The binder covers a mostly helical surface of a uracil-DNA glycosylase family protein from Sphingomonadales, together with the loops and strands along its edge. All structures are computed, and every gain or loss in binding described here is a prediction, not a measurement.

Target sequence: MNDRERVCADVIAQTHEFYRNHHLALKERGYQVMYGPPIYRPDFFFIGFQPGGDHSTDQHTSAAGLQRWPEFSYYATEAWHLAAAMQKMFDVETLRRSTGSNAIFFRAPSMQRYYDETPVDLMVEIDRFCRTNLLKIIDVLEPKVIVAIGFSALAQFGPSYSIVTSPKGRTLVQLGTIGDRRALATLHLSGARISDPDRAEIARYLMSTLDEVH

Starting binder sequence: MSEELYKEMKKKAKKEIKKLKGVDEDSKKEAEEQIDDSDVNFDDDVVDVFFTYFRGLLLELDLDEKIKIKQNKKINKGRKKYRKEFRKLLK

The predicted pose of the binder on its target:
């Protein structure tokens, strides 16, 4: 196992232990850290706010031990709403060279439910834990382009600025930083209503940004 | 438009920064400048984006544990208040 895999596996192991210590307060909903393999210099590193779903509909068991990553990026292979939206925007080879995670590793049905149901002292611990460990993953993988899915996923890491707008003035892409690295954010690609022209402009801008990186 | 609501949230966040105990004045000044420089208008979810940003900013200030908990309780109350106000503006 190379050093990148070791770092990512260690983050997953620590996340498992954190979850086991707090699973009742986290409503037994589970966690998800890696959405693809620990690719060095992935084309995109996607960051959502947190894994969606309910324990009864999306579970990760560790019967054989620690949860690991999928063999191929979920964004390239899966049919769930976000993956399907990305498959309309990017070719499959770009998605296969991409990976991702979330700002918060612990599953909740929505951001609103997470904020309403999670004890405040635990949220402070979660914020610190997830930020530290997400940065470890990003630092070891050295992504070409970091893309937050939904503006809230970028906002936790610092200020951001609108850099692409629709003709009607709607923000399509923001620029900010995550751990001293340049990061972009888009509207939530499956959760927000996005016209076909606006979706095409987001995809064009992201691909243009990728083409400018070594 | 929600610009007045966004400016009000910025003003209240800066007031909370000024009240913080155990934080040096240079760190407070930097945090307030970051809030002022955060000038992004997000029509659909500005409240959630702003309070997520503010939680992250507070995390960087190395606050005492009791102060962190107190500030996060205020954030939760503020988030609920401003979400209600924002929904009225969208009607």
């Amino acid at each position: 196992m190379n050093d990148r895999e070791r770092v990512c596996a260690d983050v997953i192991a620590q996340t498992h232990e954190f979850y086991r210590n707090h699973h009742l307060a986290l409503k037994e909903r589970g966690y998800q850290v890696m959405y693809g393999p620990p690719i060095y210099r992935p084309d995109f590193f996607f960051i959502g706010f947190q894994p969606g779903g309910d324990h009864s509909t999306d579970q990760h068991t560790s019967a054989a031990g620690l949860q690991r990553w999928p063999e191929f990026s979920y964004y390239a292979t899966e049919a769930w709403h976000l993956a399907a939206a990305m498959q309309k925007m990017f070719d499959v080879e770009t998605l296969r060279r991409s990976t991702g995670s979330n700002a918060i590793f612990f599953r909740a049905p929505s951001m609103q439910r997470y904020y309403d149901e999670t004890p405040v002292d635990l949220m402070v611990e979660i914020d610190r834990f997830c930020r530290t460990n997400l940065l470890k993953i990003i630092d070891v993988l050295e992504p070409k382009v970091i893309v937050a899915i939904g503006f809230s996923a970028l906002a936790q890491f610092g200020p951001s600025y609108s850099i692409v707008t629709s003709p009607k003035g709607r923000t399509l892409v923001q620029l900010g930083t995550i751990g001293d690295r340049r990061a972009l954010a888009t509207l939530h690609l499956s959760g927000a209503r996005i016209s076909d022209p606006d979706r095409a402009e987001i995809a064009r801008y992201l691909m243009s940004t990728l083409d400018e990186v070594h | 438009m929600s610009e007045e609501l966004y400016k009000e949230m910025k003003k209240k966040a800066k007031k909370e920064i000024k009240k913080l105990k155990g934080v040096d004045e240079d760190s407070k000044k930097e945090a307030e400048e970051q809030i002022d420089d955060s000038d992004v208008n997000f029509d659909d979810d500005v409240v959630d984006v702003f309070f997520t940003y503010f939680r992250g900013l507070l995390l960087e200030l190395d606050l005492d544990e009791k102060i962190k908990i107190k500030q996060n309780k205020k954030i939760n109350k503020g988030r609920k208040k401003y979400r209600k106000e924002f929904r009225k503006l969208l009607k």

In the starting model, the binder's third helix lies against target Met111, Tyr115 and the stretch from Phe151 to Pro159, and forms salt bridges with target Asp127 and Arg131. The loop before it reaches target Arg170 and Gln174, while the fourth helix runs past target Gln112 to Val124. Every substitution is in the binder, and each variant is built on and compared with the incumbent, the best design so far.

The combination D48M, T52V and K68G is predicted to destabilize the complex severely, and is dropped. In the incumbent, binder Asp48 rests on target Met111, binder Thr52 hydrogen-bonds to target Tyr115, and binder Lys68 lies against target Val124. Valine lacks threonine's hydroxyl and glycine favors helices poorly, but the variant has no reliable binding mode from which to assign a cause.

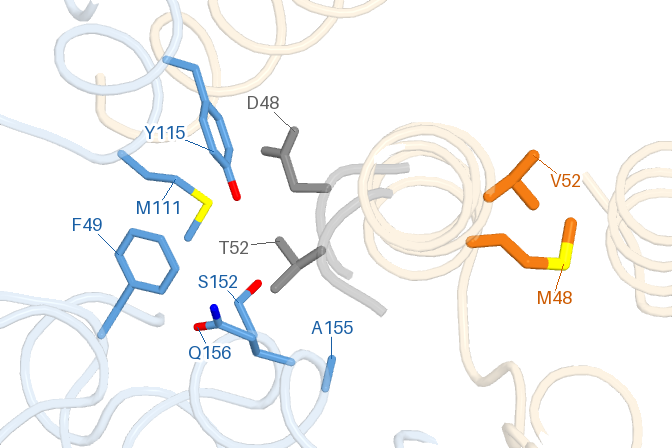
T52V and D48M overlaid on the incumbent's pose near target Met111, Tyr115 and Gln156, with old side chains in gray, new ones in orange and target residues in blue. These views use one predicted model apiece and draw its polar contacts as dashes; a bond that most other predictions lack is treated as absent in the text.

R55W with K73M also brings a large predicted destabilization. Binder Arg55 normally lies on target Tyr115 and pairs with target Asp127, while binder Lys73 touches target Val120. Tryptophan cannot supply that salt bridge, although the variant's placement is too uncertain to separate the effects.

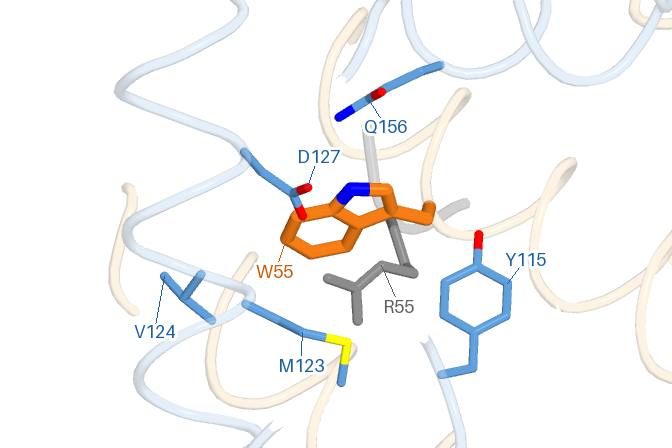
R55W overlaid on the incumbent's pose near target Tyr115, Met123 and Asp127.

Together, V49A, R55L and R79W are predicted to destabilize the complex greatly. Again no dependable pose emerges. The substitutions shrink binder Val49, which sits on target Phe151 and Ser152, and remove the binder arginines that pair with target Asp127 and Asp116. Lost packing, lost charge pairing or both could be responsible.

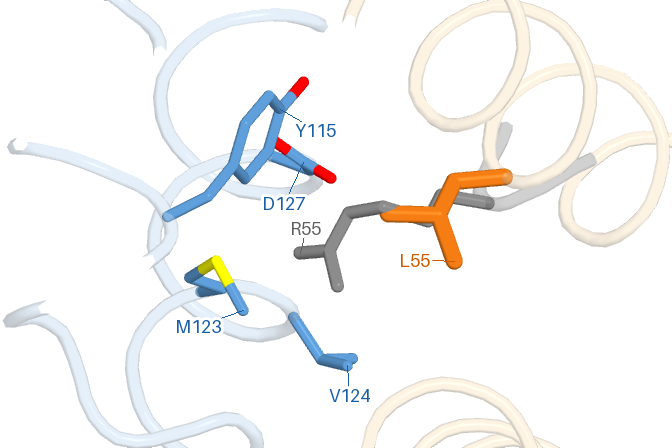
R55L beside target Tyr115, Met123, Val124 and Asp127.

F42E, N76Q and R83S leave predicted stability about the same, so the starting design remains the incumbent. Binder residue 42 trades target Gln174 for Phe151. Binder Gln76, longer than the asparagine that only grazed the surface, hydrogen-bonds to the backbone of target Tyr115 and meets target Met123. Binder positions 79 and 83, however, both lose their hydrogen bonds to target Gln112, so gains and losses may cancel.

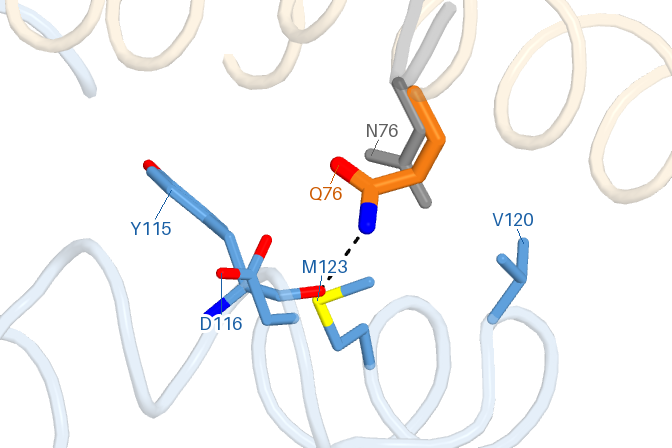
N76Q near target Tyr115, Asp116, Val120 and Met123.

N41P with R87K is predicted to stabilize the complex, and both are carried forward. Binder Asn41 only brushes target Thr171, whereas proline nestles against target Phe151, Thr171 and Gln174, offering a nonpolar ring that may also stiffen the loop. Neither residue at binder position 87 makes a lasting contact, so proline is the likelier contributor, though it is not tested alone. Elsewhere, binder Glu65 and Arg83 gain salt bridges to target Arg128 and Asp116, respectively, while binder Asp44 loses its bridge to target Arg170.

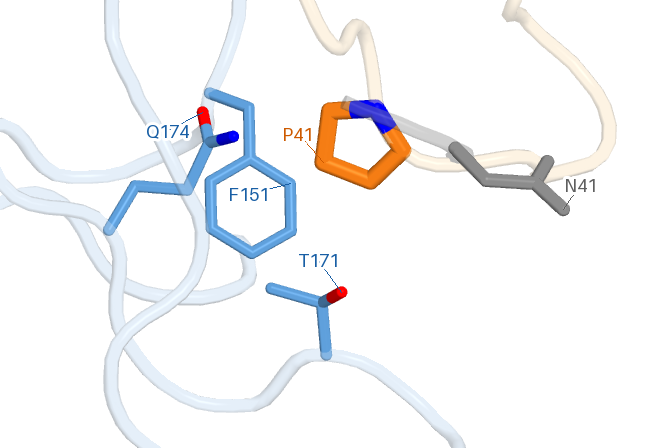
N41P with target Phe151, Thr171 and Gln174.

With E16D, predicted stability is essentially unchanged, and the substitution is not kept. This position in the binder's first helix has no persistent target contact with either acid. The salt bridge from binder Arg83 to target Asp116 disappears without evident cost.

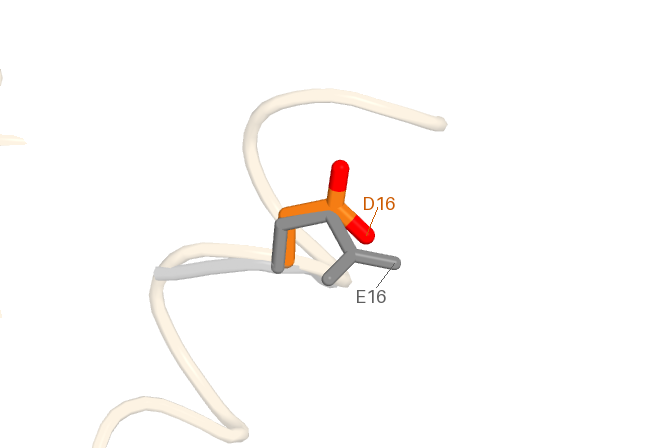
E16D, with no target residue close enough to draw.

Y53M is predicted to stabilize the complex and joins the incumbent. In the binder's third helix, methionine covers the same target residues as tyrosine: Ala155, Gly158 and Pro159. The contacts therefore do not explain the gain, though a flexible nonpolar chain may fit these small residues better than a rigid ring.

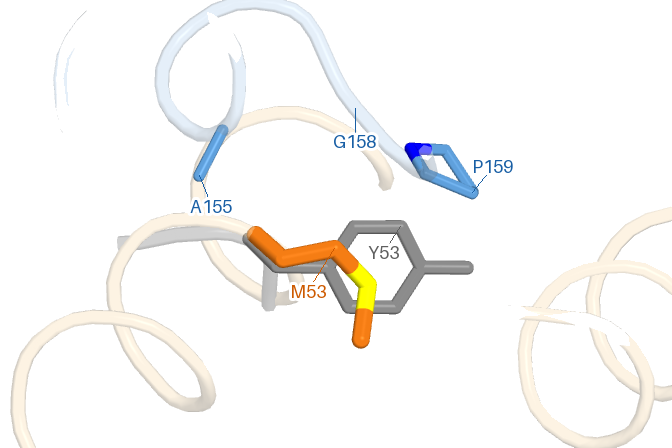
Y53M against target Ala155, Gly158 and Pro159.

A predicted stabilization follows D43E, which is retained. Binder Asp43 makes no sustained contact from the loop, but glutamate forms a salt bridge with target Arg170 and leans on target Leu187. The extra methylene probably provides the reach to engage an arginine that binder Asp44 had released. Binder Val49 also regains contact with target Phe151.

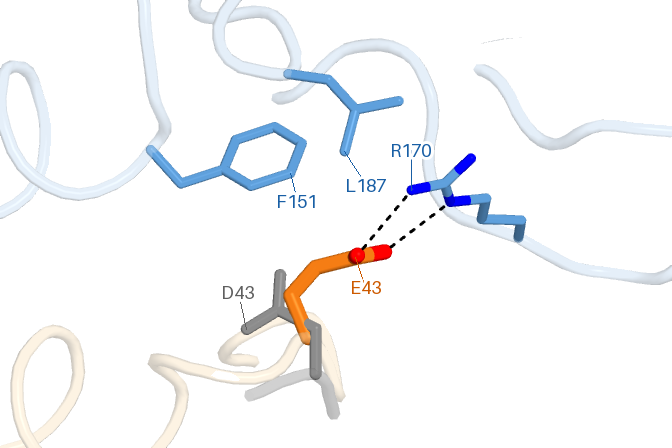
D43E near target Phe151, Arg170 and Leu187.

T52N has no appreciable effect on predicted stability and is set aside. Like threonine, binder Asn52 hydrogen-bonds to target Tyr115 and touches target Ala155. It adds a hydrogen bond to the backbone of target Ser152 but loses the packing on target Gln156, and binder Arg79 loses its bridge to target Asp116. Either small polar side chain appears acceptable here.

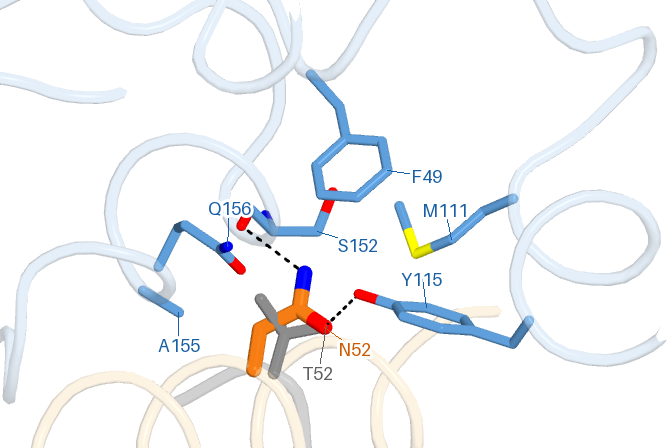
T52N among target Tyr115, Ser152, Ala155 and Gln156.

D39E, R55F and N76R together are predicted to destabilize the complex. In the incumbent, binder Arg55 hydrogen-bonds to target Tyr115 and Gln156 and pairs with target Asp127; phenylalanine merely rests against target Val124 and Asp127. Binder Glu39 preserves most of aspartate's hydrogen bonding along target Ser160 to Ser162, and binder Arg76 reaches the backbone of target Tyr115 and Thr118. The polar contacts lost at position 55 are a plausible cause, though the three effects are mixed.

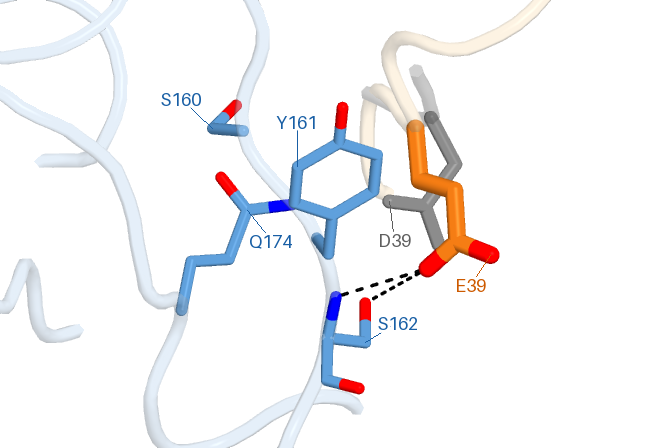
D39E beside target Ser160, Tyr161, Ser162 and Gln174.

The pair R55K and R79K is predicted to destabilize the complex despite conserving charge. Binder Lys55 keeps the salt bridge to target Asp127 but loses the hydrogen bonds to target Tyr115 and Gln156. Binder Lys79 still touches target Tyr115 but no longer pairs with target Asp116. At one or both positions, arginine's longer reach and broad, hydrogen-bonding guanidinium group seem to matter.

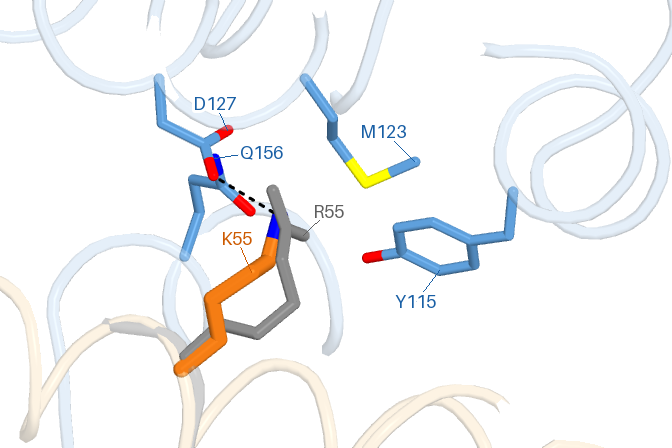
R55K near target Tyr115, Met123, Asp127 and Gln156.

For T52M, the prediction is a less stable complex. Binder Met52 extends to target Phe49 and still contacts target Tyr115, Ala155 and Gln156, but cannot make the hydrogen bond to Tyr115 that threonine and asparagine share. Neighboring binder Met53 also loses target Gly158 and Pro159, suggesting that the added bulk disturbs the seating of the helix.

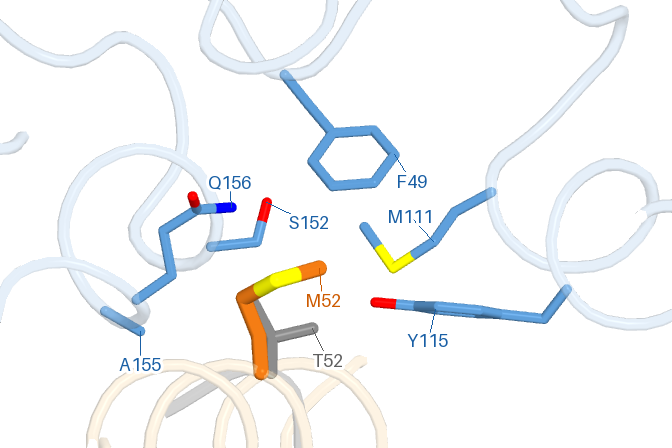
T52M among target Phe49, Tyr115, Ala155 and Gln156.

Combining S38N, R55F and K73L is predicted to destabilize the complex sharply, leaving no trustworthy pose. In the incumbent, binder Ser38 lies on target Pro159 and Tyr161, and binder Lys73 on target Val120. Removing binder Arg55 again forfeits its polar contacts, but the earlier Phe55 variant fared less badly, so the accompanying substitutions probably matter too.

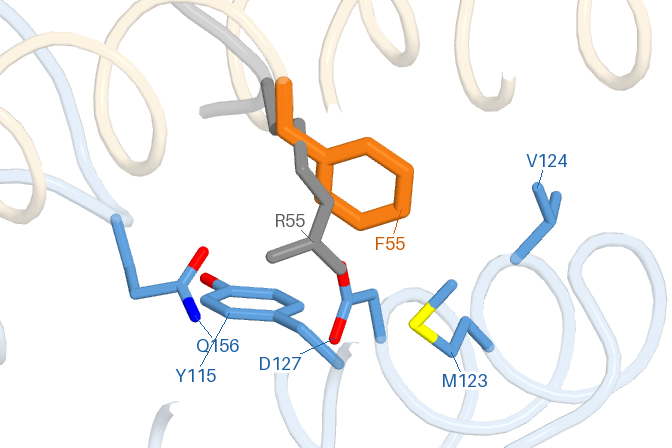
R55F near target Tyr115, Val124, Asp127 and Gln156.

D37W, D45E and D48S produce a large predicted destabilization. Binder residue 37 stays at the fringe near target Tyr161, and residue 45 loses a glancing touch on target Met111. Binder Ser48 keeps aspartate's contact with target Met111 and adds a hydrogen bond to target Gln112. Elsewhere, binder Gly56 and Arg83 lose their links to target Arg131 and Asp116, but these modest shifts do not account for so large a decline.

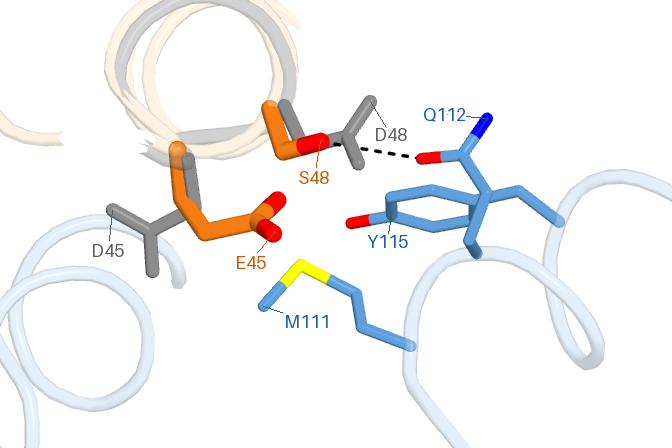
D48S and D45E near target Met111, Gln112 and Tyr115.

R55Y alone is predicted to destabilize the complex severely. Binder Tyr55 only lies against target Asp127, giving up the salt bridge, the hydrogen bonds to target Tyr115 and Gln156, and the packing on target Tyr115 and Met123. This variant isolates position 55 and supports the inference that losing arginine contributed to the earlier declines.

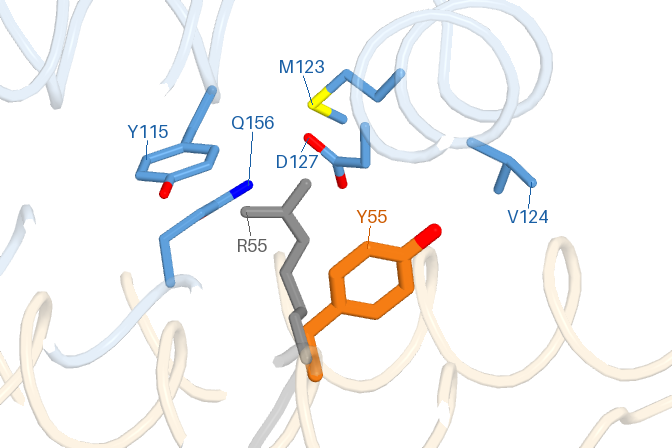
R55Y near target Tyr115, Met123, Asp127 and Gln156.

By itself, D39E is neutral for predicted stability, and the incumbent stands. Binder Glu39 loses aspartate's hydrogen bonds to the side chains of target Ser162 and Gln174, but keeps those involving backbone atoms, with target Ser160, Ser162 and Gln174. These may be what holds the loop. The earlier decline with D39E thus more likely arose from R55F, N76R or both.

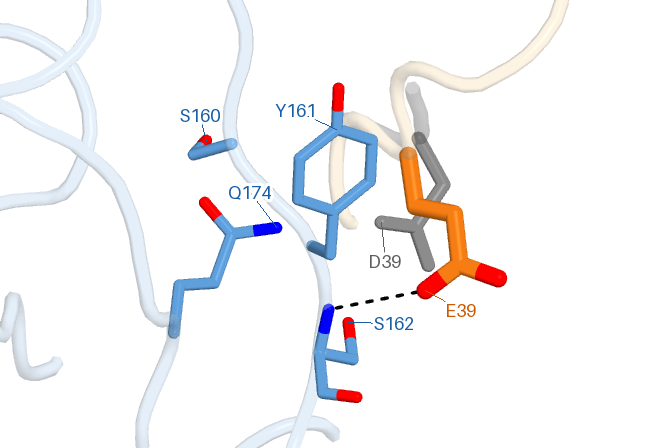
D39E alongside target Ser160, Tyr161, Ser162 and Gln174.

D39E with G56A and L59Y is predicted to stabilize the complex, and all three enter the incumbent. Binder Glu39 behaves as it does alone. Binder Ala56 packs against target Phe157, replacing glycine's backbone hydrogen bond to target Arg131, and alanine also favors helix formation. Binder Tyr59 gives up leucine's contact with target Arg131 but stays on target Asp127 and adds a hydrogen bond to it. Since D39E alone is neutral, the gain probably comes from position 56, 59 or both.

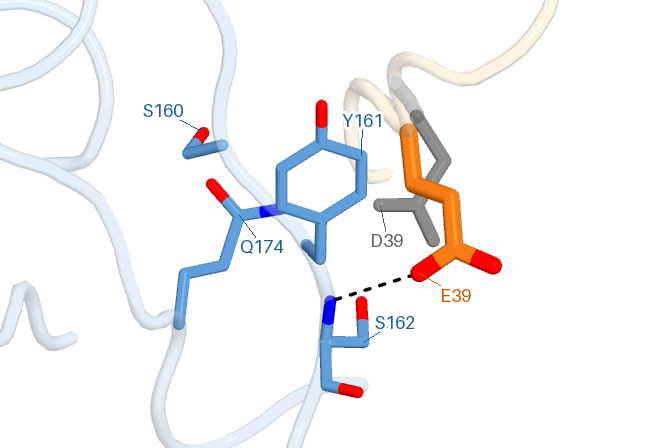
D39E in the triple variant, with target Ser160, Tyr161, Ser162 and Gln174.

D37T makes little difference to predicted stability and is not adopted. Threonine, like aspartate, only skims target Tyr161 from the binder's second helix, and the small gains and losses of contact elsewhere appear to balance.

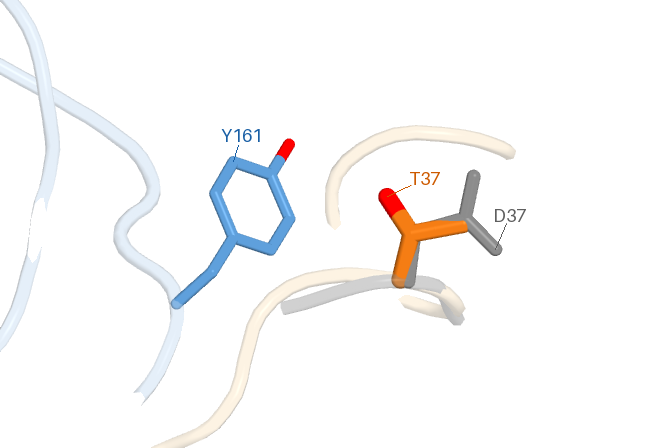
D37T next to target Tyr161.

The best design overall carries D39E, N41P, D43E, Y53M, G56A, L59Y and R87K. It has a confidently modelled interface and is predicted to form a far more stable complex than the starting design.

Final binder sequence: MSEELYKEMKKKAKKEIKKLKGVDEDSKKEAEEQIDDSEVPFEDDVVDVFFTMFRALLYELDLDEKIKIKQNKKINKGRKKYRKEFKKLLK

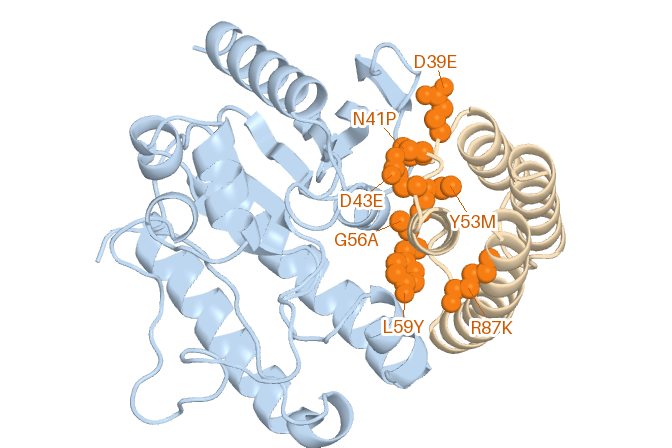
The final complex, with the target in pale blue, the binder in pale orange and side chains that differ from the start as orange spheres.

Against this target, the predictions favor a third helix that combines specific polar groups with close nonpolar packing. Binder position 55 prefers arginine, as every variant replacing it is predicted to be less stable. Its hydrogen bond to target Tyr115 persists in the final model, where binder Tyr59 is the residue engaging target Asp127. Position 52 suits a small hydrogen-bonding residue, threonine or asparagine, facing target Tyr115, and position 53 favors methionine over tyrosine on target Ala155 to Pro159. Ala56, against target Phe157, and Tyr59 are supported jointly.

In the binder's loop, the predictions favor glutamate at 43 to reach target Arg170 and, less certainly, proline at 41 against target Phe151. Either acid serves at 39. Binder Arg79 and Arg83 face target Asp116, and binder Glu60 and Glu65 complement target Arg131 and Arg128, though none of these is tested alone. The changes to avoid are aromatic, aliphatic or lysine replacements for Arg55, a long nonpolar side chain at 52, and replacing the acids at 37, 45 and 48 together as tried here. Modest changes at positions with little or no target contact, such as 16 and 37, bring no predicted benefit.